# Mutating an antibody Fv against an archaeal molybdopterin synthase sulfur carrier subunit

Target sequence (possibly one domain of the protein): MVKVKLFANFREIVGSKEIEVNVKSVKELLDLLVKDHPKLKDHFSGDKIKEYVHIMINGKIVDDLNVGLKQNDVVAIFPPVSGG

Starting Fv, heavy and light chains: VH: DVQLQESGPSLVKPSQTLSLTCSVTGDSITRDSWSWIRKFPGNRLEYMGFVYSNGRTYYNPSLKSRISITRDTSKNQYYLDLNSVTTEDTATYYCANDKRGYWGQGTLVTVSA VL: DIVLTQSPATLSVTPGNSVSLSCRASQSIMGFLHWYQQKSHESPRLLIKYADRLLSGIPSRFSGSGSGTDFTLSINSVETEDFGMYFCQQRWAKLPTFGGGTKLEIK

The predicted pose of the binder on its target:
Amino acid sequence: MVKVKLFANFREIVGSKEIEVNVKSVKELLDLLVKDHPKLKDHFSGDKIKEYVHIMINGKIVDDLNVGLKQNDVVAIFPPVSGG
Amino acid sequence: DVQLQESGPSLVKPSQTLSLTCSVTGDSITRDSWSWIRKFPGNRLEYMGFVYSNGRTYYNPSLKSRISITRDTSKNQYYLDLNSVTTEDTATYYCANDKRGYWGQGTLVTVSA
Amino acid sequence: DIVLTQSPATLSVTPGNSVSLSCRASQSIMGFLHWYQQKSHESPRLLIKYADRLLSGIPSRFSGSGSGTDFTLSINSVETEDFGMYFCQQRWAKLPTFGGGTKLEIK
Repeated sequence: MVKVKLFANFREIVGSKEIEVNVKSVKELLDLLVKDHPKLKDHFSGDKIKEYVHIMINGKIVDDLNVGLKQNDVVAIFPPVSGG
Repeated sequence: DVQLQESGPSLVKPSQTLSLTCSVTGDSITRDSWSWIRKFPGNRLEYMGFVYSNGRTYYNPSLKSRISITRDTSKNQYYLDLNSVTTEDTATYYCANDKRGYWGQGTLVTVSA
Repeated sequence: DIVLTQSPATLSVTPGNSVSLSCRASQSIMGFLHWYQQKSHESPRLLIKYADRLLSGIPSRFSGSGSGTDFTLSINSVETEDFGMYFCQQRWAKLPTFGGGTKLEIK
């Protein structure tokens, strides 16, 4: 199982600050989240991680959908901080 | 191979609108985000704004009443309009996909009477 | 806006010596810091993403380090083609911002 921590608007859409899922890659995780929560489609769909999505695995920044996930990995998904 | 090229006037009068075109080859502008960034005399860089793959835009709050970024997906081009320019808008203007390290050559725009 | 303060403003170095360039953020940006080189009459060239990830094709004498608020670009054994401006950029916030730059020049 992979633990997924969600922040800000992503937390609000999913309805939980964390979930556990059985997925093998970042792409598979984002596809599952869109399937379960269609409002995430604009954020998580496509062939690249969107500019307004930050993803970390075990505290390390990830910018590639093809990165693999292992049992007990912790994934954090959050938007950029609003500037201004 | 992604390439970007700016085009437009090199001289604009105060109070007019500065309008630039970025022509993109080697990728579709609908599949990524595309930016306008300017460099003032004295080497200060300012991020002006960008257009997302879905066509939504984000503008630097310091410019938000004056800036518009648009695109023509059939020409694979995106555009900058900066209204009500002053001499403080004199800069080299770049179009870029900066997160991937792709930049145009830059175009110097001078705002002068 | 997140302010990036680069120091020194100018760094004079003899080719073959090593240098370090500093970038400090006004708040934590985690590791969302990128380094650019810009030579005279050229467009910016991305060197390093996410503080320490060297882009393909960039010489290995370039390296980056840091996290949070304090970041360093190091050039081991500076070569004549390395002279020019160096900018840090944060992409942690929705509005990316740049540092004021460090000019690397021949001593």

The site on the sulfur carrier subunit combined strand residues His54, Met56 and Phe78 with loop residues Lys48 to Tyr52, Ile61, Asp63, Pro80, Val81 and Gly83. At the start, the heavy chain faced the charged loop around target Lys48 and Glu51, while the light chain covered the strands, Ile61, Asp63 and Val81. Numbering runs sequentially along each chain and follows no antibody scheme.

Every structure and binding outcome here was computed, and nothing was measured. A script chose the mutations, and each round was built on and compared with the best design so far, the current lead.

## Round 1: heavy-chain D98P

Heavy-chain D98P was disfavored by the calculation. Asp98, in CDR-H3, had no steady target contact, yet the proline variant could not be placed with confidence. Proline restricts the backbone and removes its amide hydrogen, so it may have disturbed the loop that presented heavy-chain Lys99 to target Glu51. The starting design remained the lead.

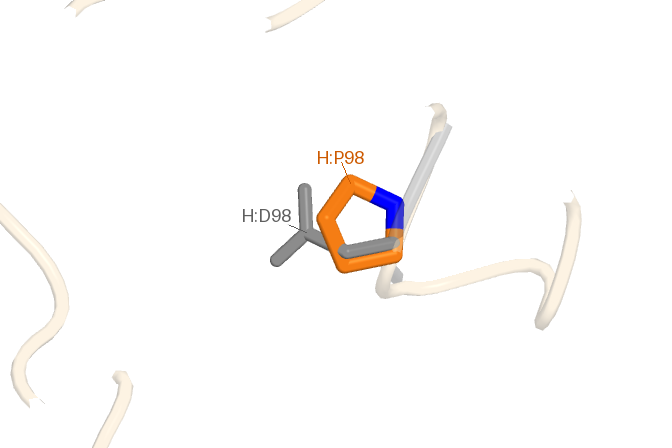
Heavy-chain D98P laid onto the earlier pose, with the old side chain gray and the new one orange; target residues, blue in these close-ups, are too distant to appear. Throughout, dashed lines are the polar contacts of just the one model drawn; the text counts only contacts that most of the models share.

## Round 2: heavy-chain R31N, light-chain Y50W and R53T

Together, heavy-chain R31N and light-chain Y50W and R53T were predicted to diminish binding sharply, and were dropped. In CDR-L2, Tyr50 had rested against target Ile61 and Asp63, while Arg53 had hydrogen-bonded to the backbone of target Ile61. Heavy-chain Arg31 had only grazed target Asp47 and Lys48. No reliable pose emerged. Threonine may have been too short, or tryptophan too bulky, but the effects could not be separated.

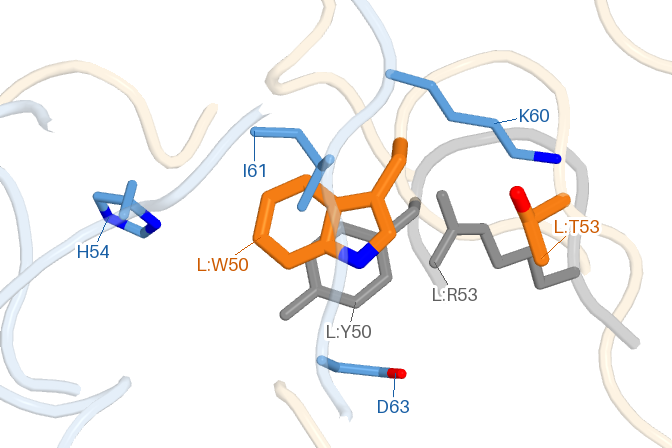
Light-chain Y50W and R53T with target His54, Lys60, Ile61 and Asp63.

## Round 3: heavy-chain K99R

The calculation favored heavy-chain K99R, which became the current lead. In CDR-H3, Lys99 had formed a salt bridge with target Glu51. Arg99 instead lay against that glutamate and hydrogen-bonded to the backbone of target Ile49, while heavy-chain Asp32 gained packing against target Lys48. Arginine's broad, flat guanidinium group can pack and donate hydrogen bonds at once, which probably suited this loop better than lysine's single amine.

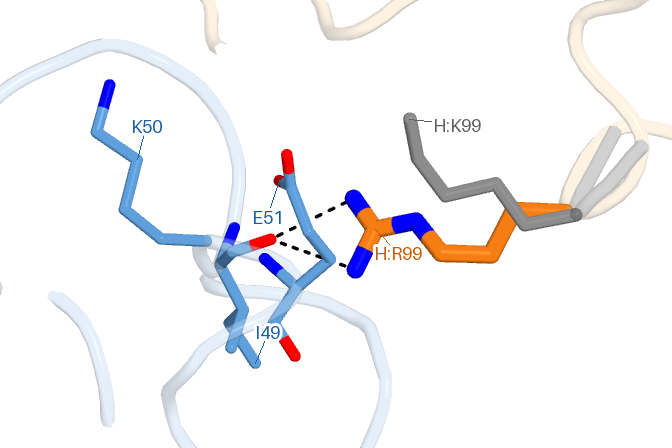
Heavy-chain K99R with target Ile49, Lys50 and Glu51.

## Round 4: heavy-chain Y52H and N54H, light-chain F32Y

Heavy-chain Y52H and N54H with light-chain F32Y were expected to hurt badly, and the lead was unchanged. Heavy-chain Tyr52 had packed against target Glu51 and Tyr52, and light-chain Phe32 against target His54 and Ile61. Heavy-chain Asn54 had been peripheral. The variant's placement was uncertain. A smaller ring in CDR-H2 or an added hydroxyl beside target Ile61 could have spoiled the packing, though neither was tested alone.

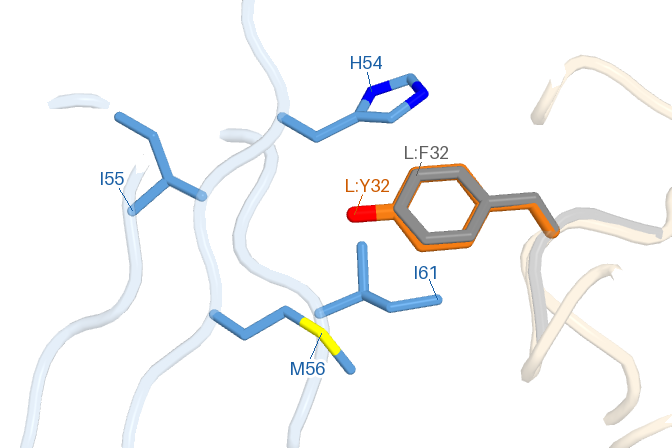
Light-chain F32Y laid onto the earlier pose, with target His54, Ile55, Met56 and Ile61.

## Round 5: heavy-chain S53I

Heavy-chain S53I was strongly disfavored by the calculation and was discarded. Ser53, in CDR-H2, had hydrogen-bonded to target Lys50, and the isoleucine variant had no dependable pose. Isoleucine lacks the hydroxyl and branches close to the backbone, so it may have crowded this polar part of the interface.

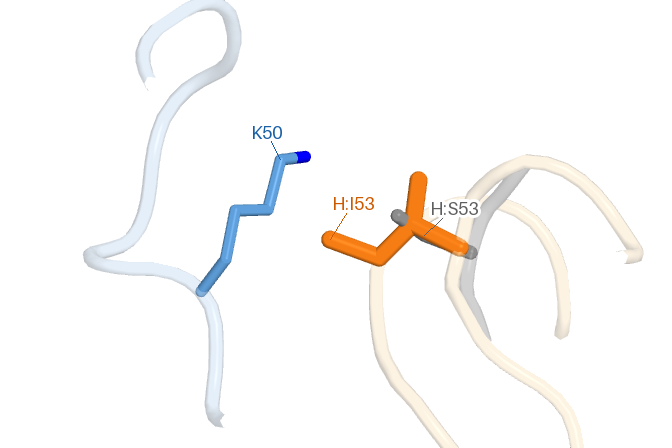
Heavy-chain S53I laid onto the earlier pose, with target Lys50.

## Round 6: light-chain R53K

A large loss of binding was predicted for light-chain R53K, so the arginine stayed. It had donated a hydrogen bond to the backbone of target Ile61, and with lysine the complex could not be modelled confidently. Since both residues are positive, arginine's reach and hydrogen-bonding geometry seemed to matter beyond its charge. Losing this arginine might also have contributed in round 2.

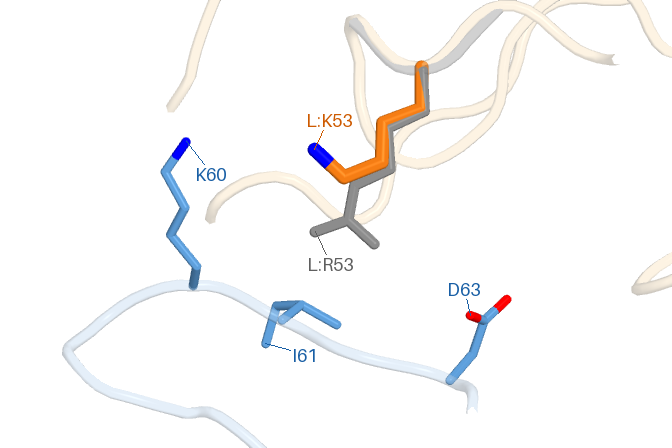
Light-chain R53K with target Lys60, Ile61 and Asp63.

## Round 7: heavy-chain D32I, light-chain G31R and Y50K

Combining heavy-chain D32I with light-chain G31R and Y50K was expected to hurt severely, and none was kept. Heavy-chain Asp32 had lain against target Lys48, close to the like charge of Glu51. Light-chain Gly31 had just brushed target Ile61, which light-chain Tyr50 covered along with Asp63. No trustworthy pose remained to assign blame. Two long, charged side chains may have suited the hydrophobic target Ile61 poorly, and losing the acid beside target Lys48 could also have mattered.

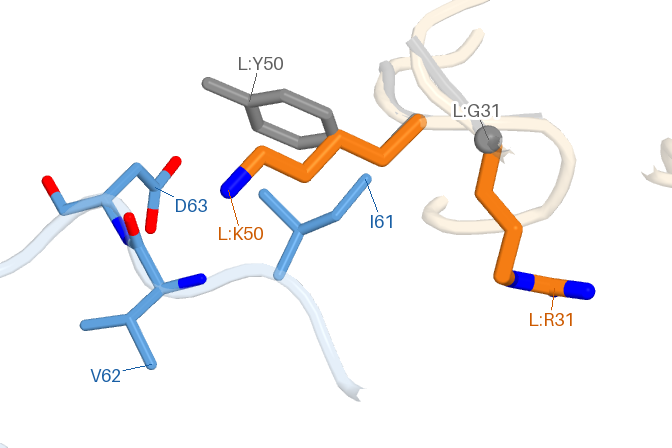
Light-chain Y50K and G31R laid onto the earlier pose, with target Ile61, Val62 and Asp63.

## Round 8: light-chain F32M

Light-chain F32M was predicted to diminish binding and was not retained. Met32, in CDR-L1, still packed against target His54 and Ile61, but the heavy chain's contacts shifted. Its Asp32 lost packing with target Lys48, its Ser33 lost a hydrogen bond to target Glu51, and its Ser53 traded the bond to target Lys50 for a backbone bond to Glu51. The rigid phenyl ring may have steadied the whole Fv better than flexible methionine.

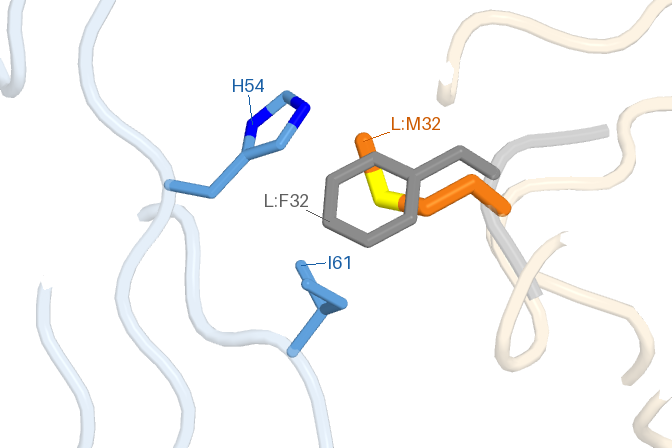
Light-chain F32M with target His54 and Ile61.

## Round 9: heavy-chain N54R

The calculation disfavored heavy-chain N54R, leaving the lead in place. Asn54, in CDR-H2, had made only glancing contact with target Asp42 and Tyr52. Arginine reached target Ser45, packing and hydrogen-bonding there, but came near the positive target Lys41. Hydrogen bonds from heavy-chain Ser53 to target Lys50 and from heavy-chain Arg99 to target Ile49 also disappeared. Repulsion and these losses apparently outweighed the new contact.

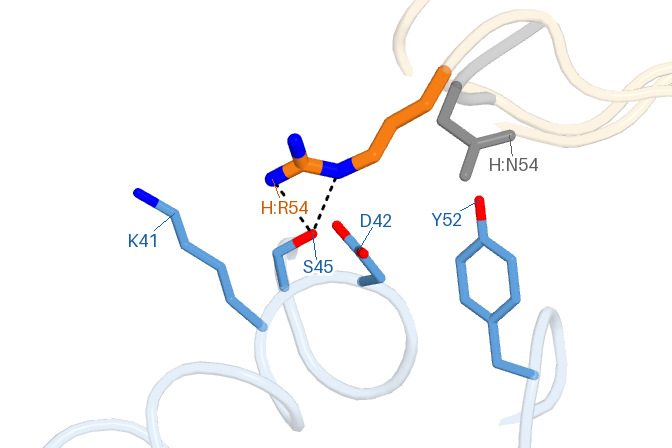
Heavy-chain N54R with target Lys41, Asp42, Ser45 and Tyr52.

## Round 10: heavy-chain R31S, light-chain W92L and K94E

Heavy-chain R31S with light-chain W92L and K94E was predicted to boost binding, and all three entered the current lead. Heavy-chain Arg31 had placed a positive charge near target Lys48. Ser31 instead made a backbone hydrogen bond to that lysine, and neighboring Asp32 formed a salt bridge with it. Heavy-chain Ser53 lost its bond to target Lys50.

In CDR-L3, Leu92 kept tryptophan's backbone hydrogen bonds to target His54 and Val81 and its packing on Val81, but no longer packed against His54 or Phe78. Light-chain Met30 and Phe32 picked up target Phe78. Light-chain Glu94 preserved the backbone bond to target Val81 despite the charge reversal. Relieved repulsion and repacking were both plausible causes, and no single mutation could be credited.

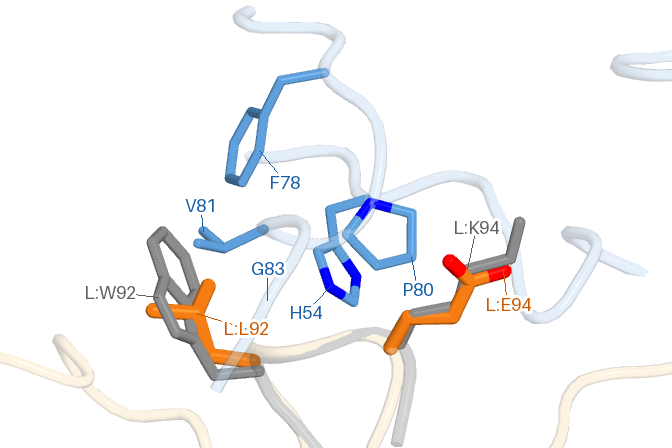
Light-chain W92L and K94E with target His54, Phe78, Pro80, Val81 and Gly83.

## Round 11: heavy-chain R100Y

Heavy-chain R100Y was expected to help and was carried into the current lead. Arg100, in CDR-H3, had sat close to the like-charged target Lys48, whereas tyrosine only skimmed it. With so little new contact, the predicted gain probably came from removing repulsion.

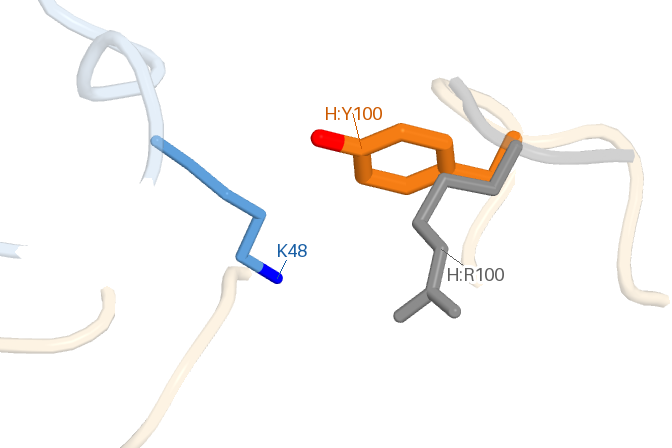
Heavy-chain R100Y with target Lys48.

## Round 12: heavy-chain S33T, S53F and Y100F

The heavy-chain set S33T, S53F and Y100F was disfavored by the calculation and set aside. Thr33 kept little of serine's packing against target Glu51. Phe53 exchanged a backbone hydrogen bond to that glutamate for packing against target Asp42, Lys50 and Tyr52. Phe100 packed against target Lys48, and heavy-chain Arg99 gained a salt bridge with target Glu51. The added contacts brought no net benefit, perhaps because nonpolar rings were covering charged groups, but the cause was not isolated.

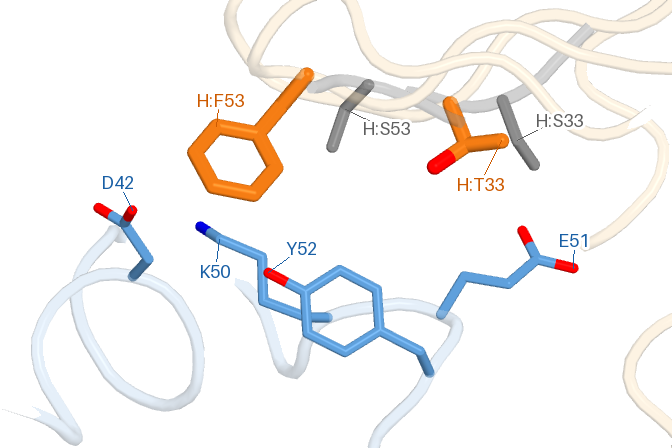
Heavy-chain S53F and S33T with target Asp42, Lys50, Glu51 and Tyr52.

## Round 13: heavy-chain R56K

Heavy-chain R56K left predicted binding essentially unchanged and was not adopted. Neither side chain at this CDR-H2 position touched the target steadily, which probably explained why the swap mattered so much less than at light-chain Arg53.

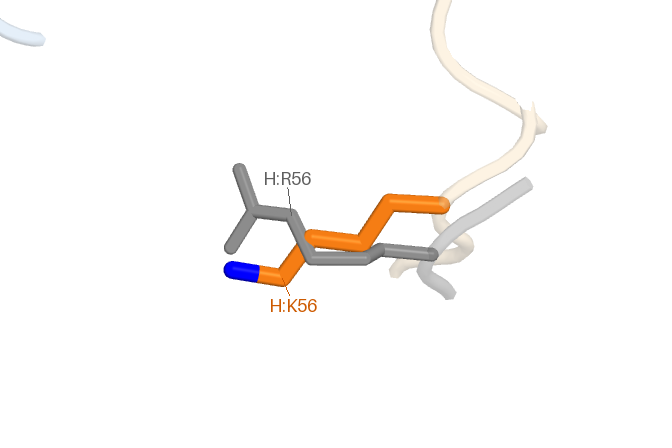
Heavy-chain R56K, with no target residue near enough to draw.

## Round 14: light-chain L55M

The calculation was indifferent to light-chain L55M, and leucine stayed. Both hydrophobic side chains at this CDR-L2 position lacked lasting contact with the target, leaving little to gain or lose.

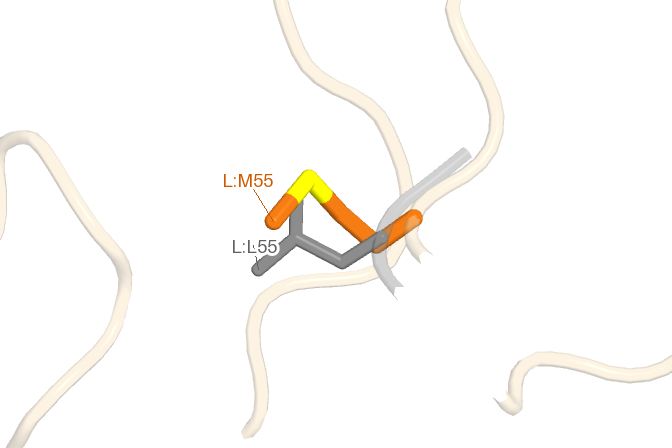
Light-chain L55M, with no target residue within drawing range.

## Round 15: heavy-chain S53G

Heavy-chain S53G was expected neither to help nor to hurt, so the lead kept serine. Its backbone hydrogen bond to target Glu51 vanished, and glycine made no steady contact. The hydroxyl thus seemed dispensable in this lead. Alongside the isoleucine and phenylalanine variants, this suggested that small size mattered most here.

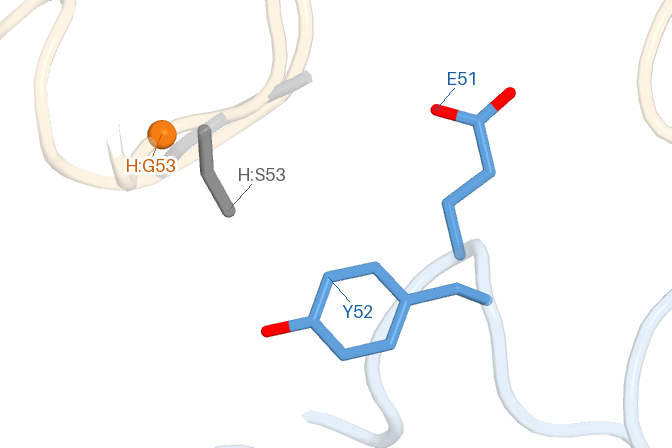
Heavy-chain S53G with target Glu51 and Tyr52.

## The final design

The best design was the round 11 lead, carrying heavy-chain R31S, K99R and R100Y and light-chain W92L and K94E. The calculation favored it strongly over the start, although its predicted interface was only moderately confident.

Final Fv: VH: DVQLQESGPSLVKPSQTLSLTCSVTGDSITSDSWSWIRKFPGNRLEYMGFVYSNGRTYYNPSLKSRISITRDTSKNQYYLDLNSVTTEDTATYYCANDRYGYWGQGTLVTVSA VL: DIVLTQSPATLSVTPGNSVSLSCRASQSIMGFLHWYQQKSHESPRLLIKYADRLLSGIPSRFSGSGSGTDFTLSINSVETEDFGMYFCQQRLAELPTFGGGTKLEIK

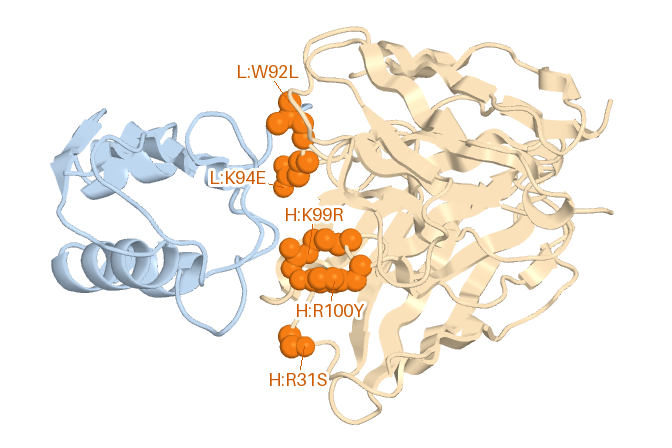
The whole final complex, with the target pale blue, the Fv pale orange and side chains differing from the start as orange spheres.

## What the predictions favored against this target

At the target's charged loop, the predictions favored heavy-chain Arg99, bonding to the Ile49 backbone and lying against Glu51. The best design also paired heavy-chain Asp32 with target Lys48 and packed heavy-chain Ser33 and Tyr52 against target Glu51. Heavy-chain position 100 did better uncharged, and position 53 with a small residue.

On the target's more hydrophobic face, light-chain Phe32 was preferred to methionine against His54 and Ile61, and light-chain Arg53 was strongly preferred to lysine for bonding to the Ile61 backbone. Light-chain Met30 covered target Met56 and Phe78, and light-chain Tyr50 covered target Ile61 and Asp63, though neither was varied alone. Light-chain positions 92 and 94 held target Val81 through backbone bonds that survived side-chain changes.

The predictions argued against positive charges near target Lys48 or Lys41, bulky hydrophobic residues at heavy-chain 53, and proline at heavy-chain 98.